Recognition of a stress-response A/B barrel protein by an antibody Fv

The starting design is an antibody Fv that sits across a largely helical surface of its target, a stress-response A/B barrel domain-containing protein from Actinomycetota, with CDR-H3 reaching the adjoining strands. Every structure and binding effect described here is computed, and none is an experimental measurement.

Target sequence: MIRNVVLAKLKTGYDVAEVEQIQQGLRNLDCPGTRRYTVGSDAGLREGNWDFVIVADFEDTAAYQGYDEDTEHNRLRSRLAPFIDQVARAQFELPDS

Starting design: VH: EVQLVQSGAEVKKPGSSVKVSCKASGYDFTKHPIHWVRQAPGQGLEWIGEIIPKYGITKYNQKFKDRATLTVDKSTSTAYMELSSLRSEDTAVYYCARLLDGWFYRVLDVWGQGTLVTVSS VL: DIQMTQSPSSVSASVGDRVTITCKASQSIEIFLAWYQQKPGKSPKLLIYKGSSLESGVPSRFSDSGSGTDFTLTISSLQPEDFATYFCQQHFGSPFTFGGGTKVEIK

Structure prediction before any mutation:
């Protein structure tokens, strides 16, 4: 199982309502082999945190690649692009539970 | 400075194999995938595949999957592309290129100088 | 595979002319398009892509536009050093695919 983690830092003055709609679109994705998909804004627990997070689990590498190439996912990436300052990401293997 | 330096031109007979090297310098070789692209004379560009150097993970254009083999040697920061069962239509300049990978883009930002492979009897 | 259709195949123009190169994808590739410049006898050079900064050494006379299936590279005032072949490349799906190229000849 592959866990995908994405952290995003947003530009000052970004469109809050549009980013929230994009996040909801991400939650509504239906990519084959997705085991868990969570996206949310930072909870504000520490100063200097980045602004929102995606944590997603895929059954295997092929499922991750299908998600990464998914048409609706890439439409949402396109809509998000004007608001992004920085993105950090990693994928790592998990044992199946 | 970031550089990709490829091995020299080769002349091959049909049915043989060729192995092209691509030595990287000026950056952390393990941080960027290496892609291979070819250009036949007077033609456009054709993607062969990619390799992720850290783990040797490969992805191939289906057209080349049975004949192309991508490998790396992390200790020398060198990528290799081997193409077997050569035909005259494999005559092309072969490029290695570094992927600059962002969440919104996958682009080839640094290219090797190219290696001409000529296949003739 | 996503096919990229590039036009024109060649153009002959004078210094100072505006040159427009188009690239059409066989399906939507959203914003995931890049342009490369290749001079005779040289390897391709990354020119412009969505999210790139023009401060990274690309002259301001180069601009791109489009999303979905139809994309345009514009050279607003052609210079002698712009003699090259230009390729578009989609990076939306696998395999990466390229347009057939547009050769810009400076008259």
């Amino acid at each position: 199982m592959i866990r995908n983690v994405v952290l995003a830092k947003l530009k000052t003055g970004y469109d809050v309502a549009e980013v929230e709609q994009i996040q909801q679109g991400l939650r509504n994705l239906d990519c084959p082999g997705t085991r868990r998909y969570t996206v949310g804004s930072d909870a504000g627990l520490r100063e200097g945190n980045w602004d929102f997070v995606i944590v997603a689990d895929f059954e295997d590498t092929a499922a991750y690649q299908g998600y990464d190439e998914d048409t609706e996912h890439n439409r949402l990436r396109s809509r998000l692009a004007p608001f992004i300052d920085q993105v950090a990401r990693a994928q790592f293997e998990l044992p199946d539970s | 400075e970031v550089q990709l330096v490829q091995s020299g031109a080769e002349v091959k007979k049909p049915g043989s194999s060729v192995k092209v090297s691509c030595k990287a310098s000026g950056y952390d070789f393990t941080k960027h995938p290496i892609h291979w692209v070819r250009q036949a004379p007077g033609q456009g560009l054709e993607w062969i595949g990619e390799i992720i150097p850290k783990y040797g993970i490969t992805k191939y254009n289906q057209k080349f999957k049975d004949r192309a083999t991508l490998t790396v040697d992390k200790s020398t920061s060198t990528a290799y592309m081997e193409l077997s069962s050569l035909r005259s239509e494999d005559t092309a300049v072969y490029y290695c290129a570094r992927l600059l990978d962002g969440w919104f883009y996958r682009v080839l930002d640094v290219w090797g100088q190219g290696t001409l492979v000529t296949v003739s009897s | 595979d996503i096919q990229m259709t590039q036009s024109p195949s060649s153009v002959s123009a004078s210094v100072g002319d505006r040159v427009t190169i188009t690239c059409k994808a066989s399906q939507s590739i959203e914003i995931f398009l890049a342009w490369y410049q290749q001079k005779p006898g040289k390897s391709p050079k990354l020119l412009i892509y969505k999210g790139s900064s023009l401060e990274s050494g690309v002259p301001s006379r180069f601009s791109d536009s489009g999303s979905g299936t139809d994309f345009t590279l514009t050279i607003s005032s052609l210079q002698p050093e712009d003699f090259a072949t230009y390729f578009c490349q989609q990076h939306f799906g696998s395999p990466f695919t390229f347009g057939g190229g547009t050769k810009v000849e400076i008259k």

Residues are numbered sequentially along each chain, without an antibody numbering scheme. In CDR-H3, heavy Trp103 and Phe104 lie against a mostly hydrophobic patch around target Arg77. Salt bridges join heavy Asp101 to target Arg89, heavy Arg106 to target Asp68, and heavy Lys59 to target Glu69. Light Glu30, Ile31, Phe32 and Phe92 cover the helical stretch of the target from Thr71 to Ser78. Each variant is compared with its parent, the best design up to that point.

Variant 1. Light F92K leaves predicted affinity about the same. The CDR-L3 phenylalanine rests against target Thr71 and Asn74, whereas lysine only grazes them, and the salt bridge from light Glu30 to target Arg75 also disappears. The contacts do not explain why these losses are tolerated. The parent keeps phenylalanine.

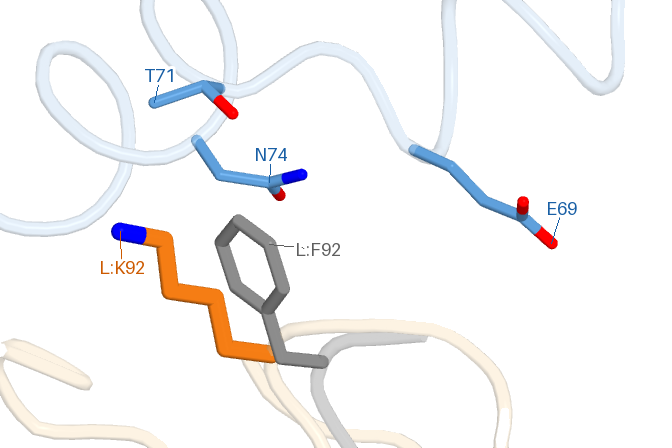
Light F92K is shown with the old side chain in gray, the new one in orange, and target Glu69, Thr71 and Asn74 in blue. These views use one predicted model apiece and draw its polar contacts as dashes; the discussion ignores those that don't recur across predictions.

Variant 2. Heavy F104W is predicted to be harmless but brings no gain. The larger ring stays against target Ala81 and Ile84 and gives up target Arg77, while the backbone of heavy Gly102 gains a hydrogen bond to target Arg89. Either aromatic side chain appears able to cover this nonpolar surface, and phenylalanine is retained.

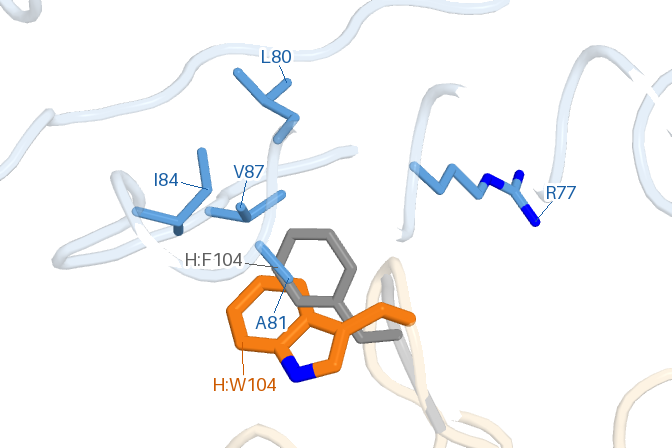
Heavy F104W is shown with target Arg77, Leu80, Ala81, Ile84 and Val87.

Variant 3. With heavy D101Y, predicted affinity holds steady. Tyrosine preserves the backbone hydrogen bond to target Arg89 but, being uncharged, forfeits the salt bridge. In CDR-H2, heavy Ile52 now meets target Gln65, and heavy Tyr55 touches target Thr61 and hydrogen-bonds to target Glu93. These additions may offset the lost ion pair. The substitution is not carried forward.

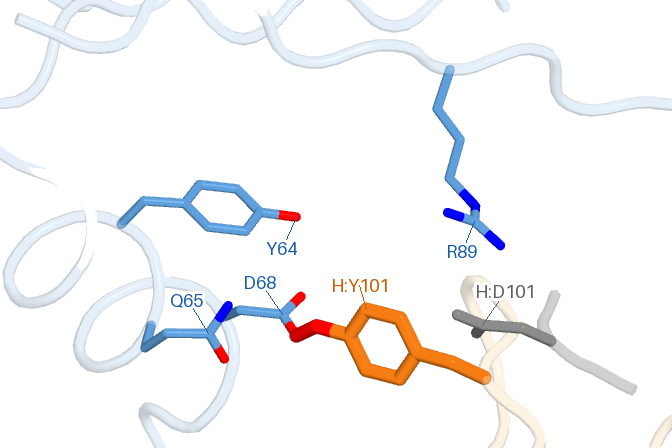
Heavy D101Y appears alongside target Tyr64, Gln65, Asp68 and Arg89.

Variant 4. Light E30W makes no appreciable difference to predicted affinity. At this CDR-L1 position, tryptophan lies along target Arg75 and Ser78 as glutamate does, without the salt bridge to the arginine. Covering this surface may matter as much as matching its charge. Glutamate stays.

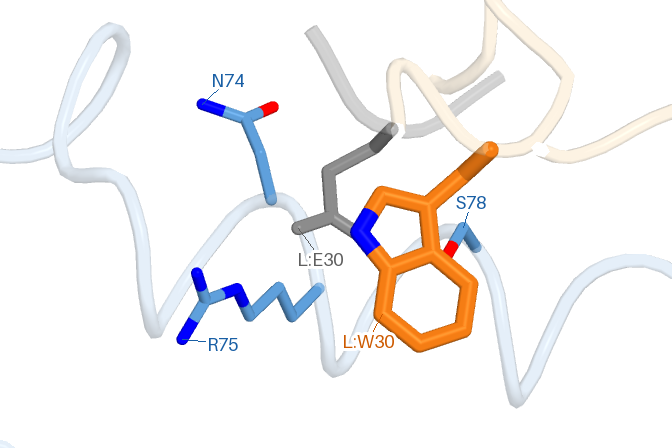
Light E30W is drawn with target Asn74, Arg75 and Ser78.

Variant 5. Heavy G102Q is predicted to be neutral. Both glycine and glutamine make only glancing contact with target Arg89, although the neighboring heavy Trp103 now leans on that arginine. The loop seems to have room for an uncharged side chain here without profiting from it, and the parent is unchanged.

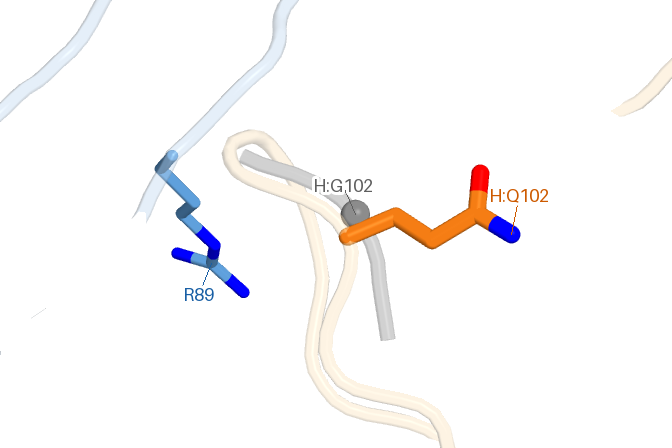
Heavy G102Q is shown beside target Arg89.

Variant 6. With heavy W103Y, predicted affinity rises. Tyrosine keeps the contacts with target Val6, Arg77 and Val87 and the backbone hydrogen bond to Arg77, but no longer reaches target Leu80. Heavy Arg106 switches its salt bridge from target Asp68 to Glu69, light Phe32 gains contact with target Ser78, and heavy Asp101 loses its backbone bond to target Arg89. The smaller ring may let the surrounding loops settle more favorably. This variant becomes the parent.

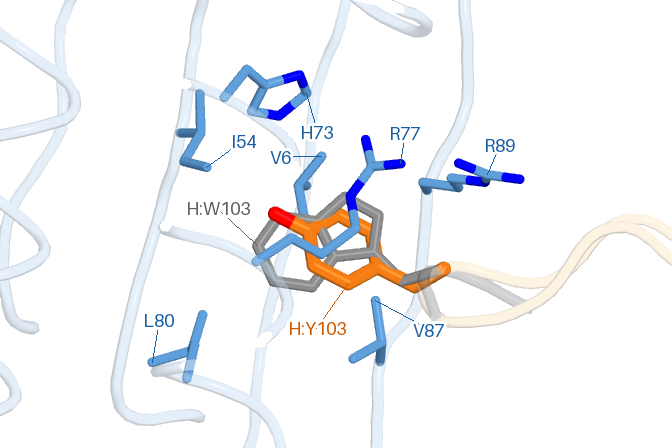
Heavy W103Y is shown among target Val6, Arg77, Leu80, Val87 and Arg89.

Variant 7. Heavy P33Q has essentially no effect on predicted affinity. Neither proline nor glutamine makes a lasting contact with the target from this CDR-H1 position, which is consistent with the outcome. The parent retains proline.

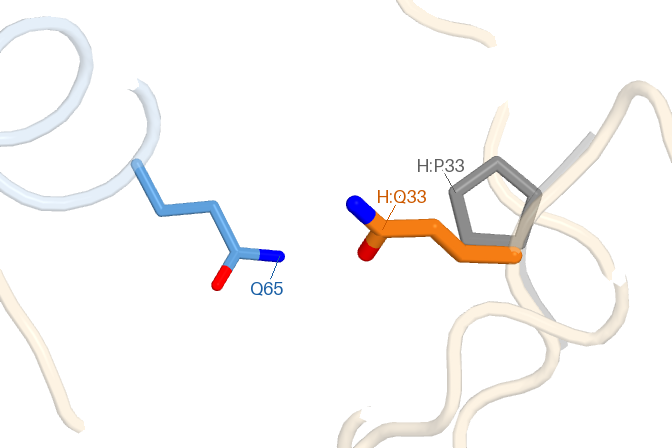
Heavy P33Q is drawn with target Gln65.

Variant 8. Heavy I57N is predicted to be helpful. Isoleucine rests on target Thr61, whereas the asparagine forms a hydrogen bond to target Gln65. More of CDR-H2 engages as well: heavy Glu50 hydrogen-bonds to the same glutamine, heavy Ile52 lies against it, and heavy Tyr55 meets target Thr61. The gain plausibly reflects a better fit of the whole loop to this polar surface. Asparagine is carried forward together with heavy Tyr103.

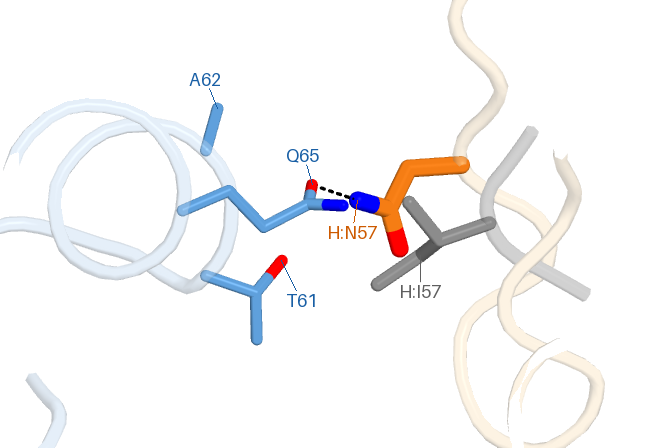
Heavy I57N appears with target Thr61, Ala62 and Gln65.

Variant 9. On substitution of heavy Y103E, predicted affinity falls. Glutamate keeps the contact with target Val87 and the backbone bond to target Arg77, and adds a salt bridge to that arginine, but the ring's packing against target Val6 and Arg77 is gone. The backbone bond to target Arg89 passes from heavy Gly102 to Asp101. An ion pair apparently cannot repay the loss of packing and the cost of placing a charge among valines. Tyrosine stays.

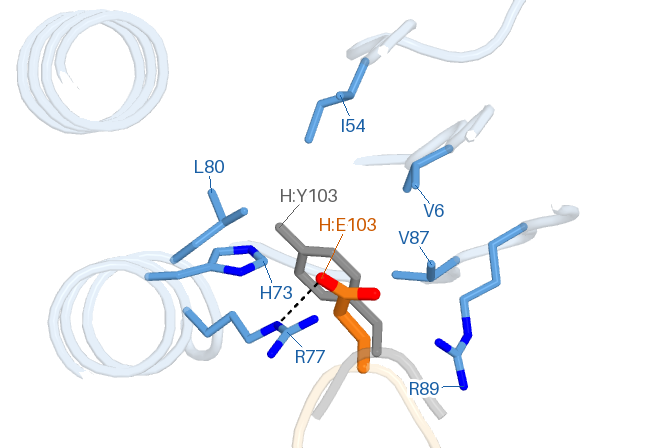
Heavy Y103E is shown among target Val6, Arg77, Val87 and Arg89.

Variant 10. Light E30D is predicted to be very harmful. In this parent, glutamate contacts target Arg75 and Ser78 and hydrogen-bonds to the serine. Aspartate, one methylene shorter, touches both but loses the bond. Since tryptophan is tolerated without that bond in the starting design, inadequate reach may be the broader problem, though the contacts do not fully explain so large a penalty. Glutamate is retained.

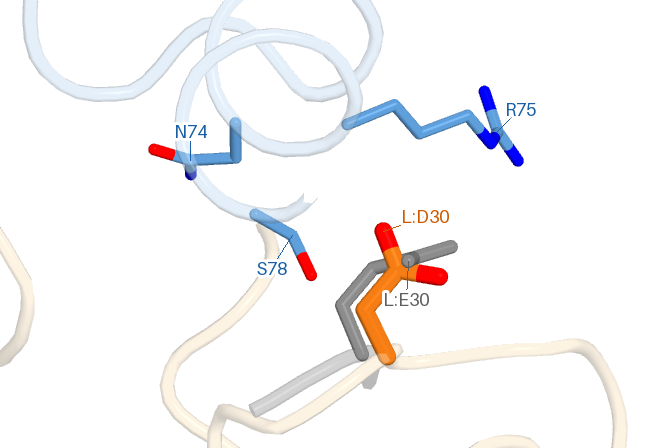
Light E30D is drawn beside target Asn74, Arg75 and Ser78.

Variant 11. Heavy G102D causes predicted affinity to fall. Glycine here makes a backbone hydrogen bond to target Arg89. Aspartate merely brushes the arginine and forms no salt bridge, while heavy Asp101 takes up a backbone bond to it. Given the earlier tolerance of glutamine, an unpaired negative charge next to heavy Asp101 seems a likelier cause than bulk. The parent keeps glycine.

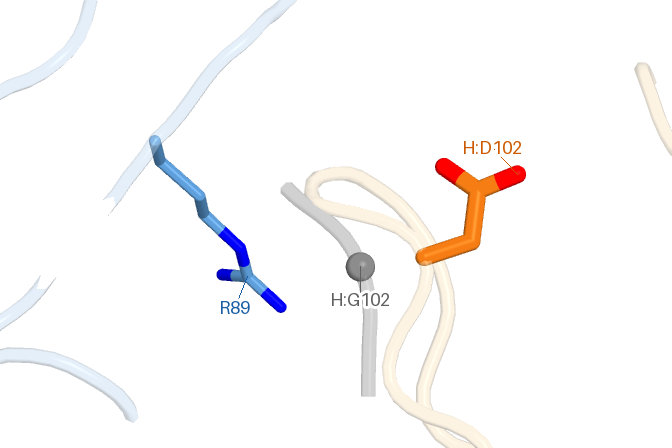
Heavy G102D appears next to target Arg89.

Variant 12. Light I31L is predicted to be harmless. Both isomers sit against target Ser78, suggesting that the position of the branch matters little here. Elsewhere, heavy Ile52 loses contact with target Gln65 at no evident cost. Leucine offers no advantage and is not adopted.

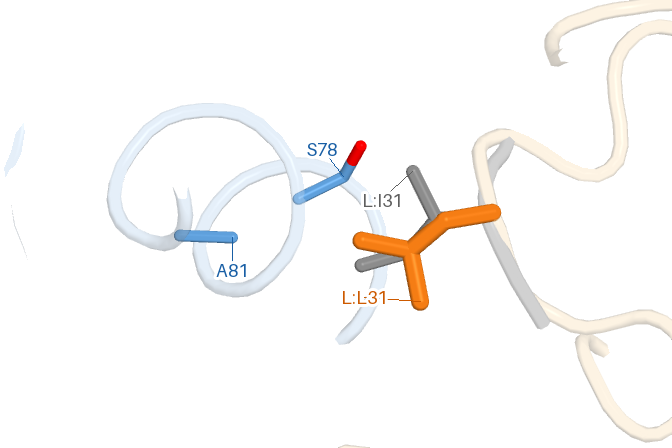
Light I31L is shown with target Ser78 and Ala81.

Variant 13. After light H91F, predicted affinity is much as before. Histidine and phenylalanine alike scarcely reach target Asn74, so exchanging a polar ring for a nonpolar one probably changes little that the target encounters. Histidine remains.

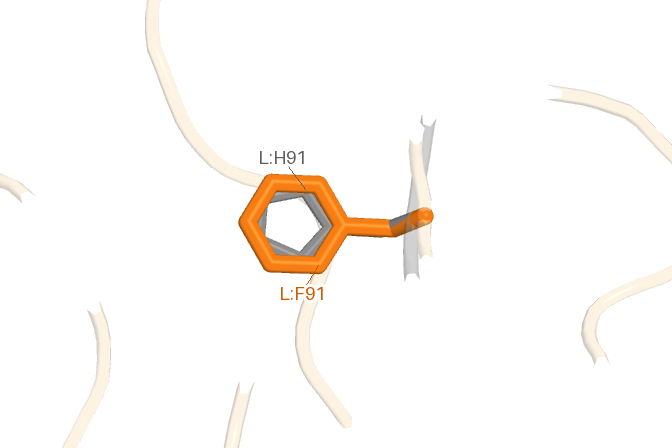
Light H91F is shown with no target residue near enough to be drawn.

Variant 14. Heavy N57L leaves predicted affinity level with the parent's. Leucine trades the hydrogen bond to target Gln65 for packing against target Thr61 and Ala62, and heavy Ile52 loses its contact with the glutamine. The hydrogen bond therefore seems replaceable. Because leucine matches asparagine, which outperforms isoleucine, the original drawback may be isoleucine's branch close to the backbone more than its hydrophobicity. Asparagine stays.

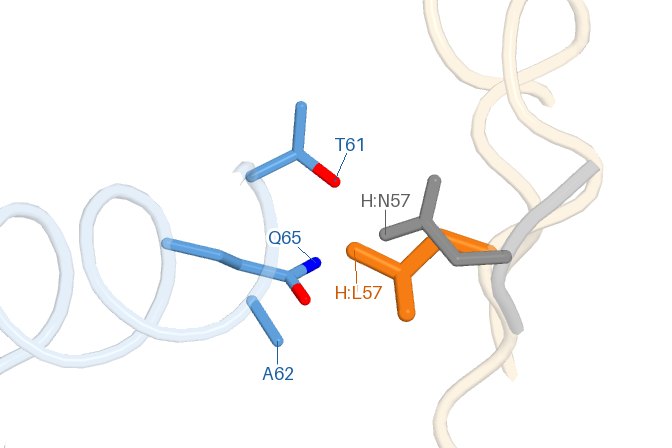
Heavy N57L is drawn with target Thr61, Ala62 and Gln65.

Variant 15. With heavy Y103D, predicted affinity falls sharply. Aspartate still touches target Val87 but loses target Val6 and Arg77, including the backbone bond to the latter, and heavy Gly102 loses its bond to target Arg89. New salt bridges, from the aspartate to target Arg89 and from light Glu30 to target Arg75, do not compensate. Losing hold of target Arg77 may explain why aspartate fares worse than glutamate at heavy position 103. Tyrosine is retained.

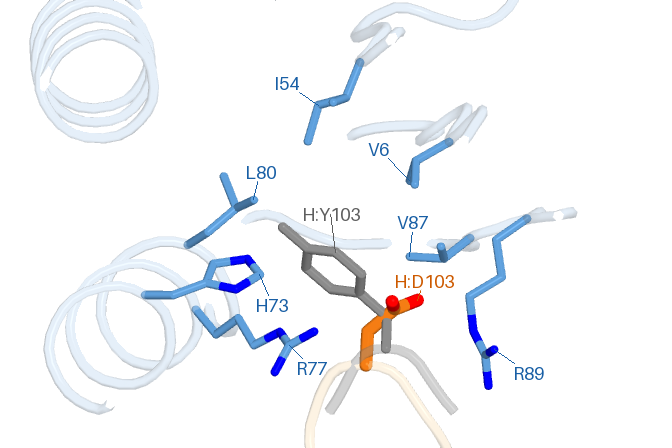
Heavy Y103D appears among target Val6, Arg77, Val87 and Arg89.

Variant 16. Heavy P33Q, made in the current parent, is predicted to be helpful. Proline has no stable target contact, while glutamine lightly touches target Gln65, and heavy Lys59 now lies against that residue too. This parent differs from that of variant 7 only by heavy I57N, so the benefit may depend on how CDR-H2 is seated. The direct contact seems too slight to explain it alone. This variant becomes the parent.

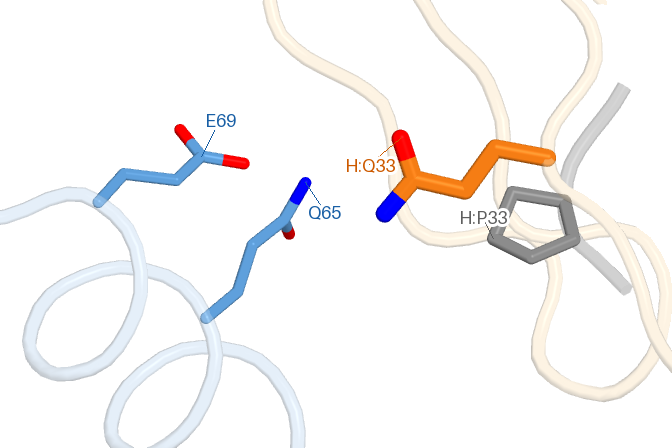
Heavy P33Q is shown with target Gln65 and Glu69.

Variant 17. Heavy Y103Q is predicted to be harmful. Glutamine preserves the backbone bond to target Arg77 and the contact with target Val87, but not the packing against target Val6 and Arg77. Heavy Lys59 also parts from target Gln65, and heavy Gly102 loses its bond to target Arg89. As glutamine is uncharged, the missing ring is the likeliest common cause of the losses at this position. Tyrosine stays.

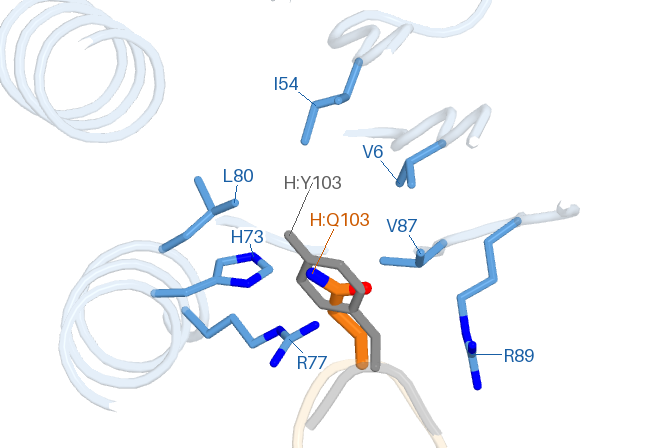
Heavy Y103Q is drawn among target Val6, Arg77, Val87 and Arg89.

Variant 18. With heavy E50A, predicted affinity falls. Glutamate hydrogen-bonds to target Gln65 while lying close to the like-charged target Glu69. Alanine removes the potential repulsion but has no persistent contact with the target. The hydrogen bond appears to be worth more than the repulsion costs, and glutamate is kept.

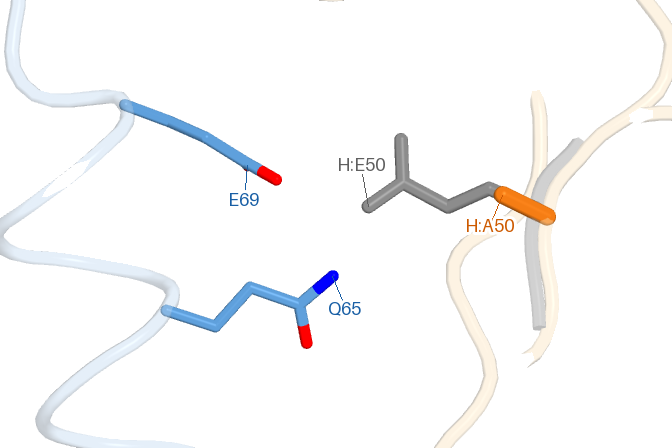
Heavy E50A appears beside target Gln65 and Glu69.

The best design overall is variant 16, which carries heavy P33Q, I57N and W103Y with an unchanged light chain. Its predicted affinity is far above that of the starting design, and its interface is modelled with confidence.

Final design: VH: EVQLVQSGAEVKKPGSSVKVSCKASGYDFTKHQIHWVRQAPGQGLEWIGEIIPKYGNTKYNQKFKDRATLTVDKSTSTAYMELSSLRSEDTAVYYCARLLDGYFYRVLDVWGQGTLVTVSS VL: DIQMTQSPSSVSASVGDRVTITCKASQSIEIFLAWYQQKPGKSPKLLIYKGSSLESGVPSRFSDSGSGTDFTLTISSLQPEDFATYFCQQHFGSPFTFGGGTKVEIK

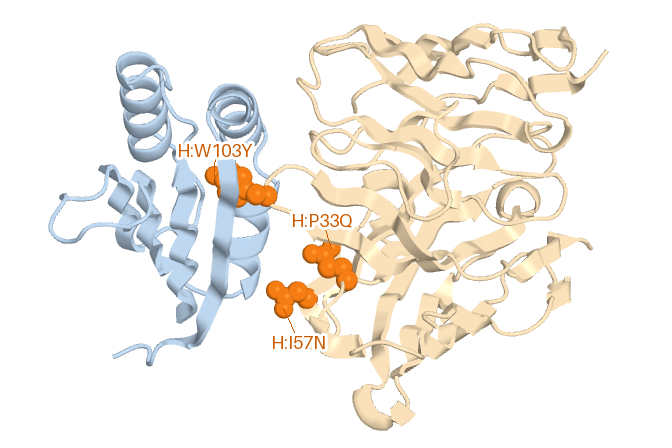
The whole final complex is shown with the target in pale blue, the binder in pale orange, and the side chains that differ from the start as orange spheres.

Against this target, the predictions favor an aromatic pair in CDR-H3. Heavy position 103 does best with tyrosine, which lies against target Val6, Arg77 and Val87, while heavy position 104 accepts phenylalanine or tryptophan over target Ala81 and Ile84. Beside them, heavy Gly102 offers a backbone hydrogen bond to target Arg89, and heavy Asp101 adds a salt bridge that appears replaceable.

Around target Thr61, Gln65 and Glu69, the favored surface is largely polar. Heavy Glu50 bonds to the glutamine, heavy Lys59 and Arg106 pair with the glutamate, and heavy Tyr55 spans target Thr61 and Glu93. Heavy position 57 suits leucine or asparagine, the latter bonding to target Thr61 in the final model, and glutamine is favored at heavy position 33 once that asparagine is present. On the light chain, position 30 appears to need a side chain long enough to cover target Arg75 and Ser78. Light Ile31, Phe32 and Phe92 complete the contact with that helical stretch, and positions 31, 91 and 92 tolerate the substitutions examined.

The predictions disfavor acidic or amide side chains at heavy position 103, aspartate at heavy position 102 or light position 30, and trimming heavy Glu50 to alanine. In particular, they weigh against giving up aromatic packing for a salt bridge to one of the target's arginines.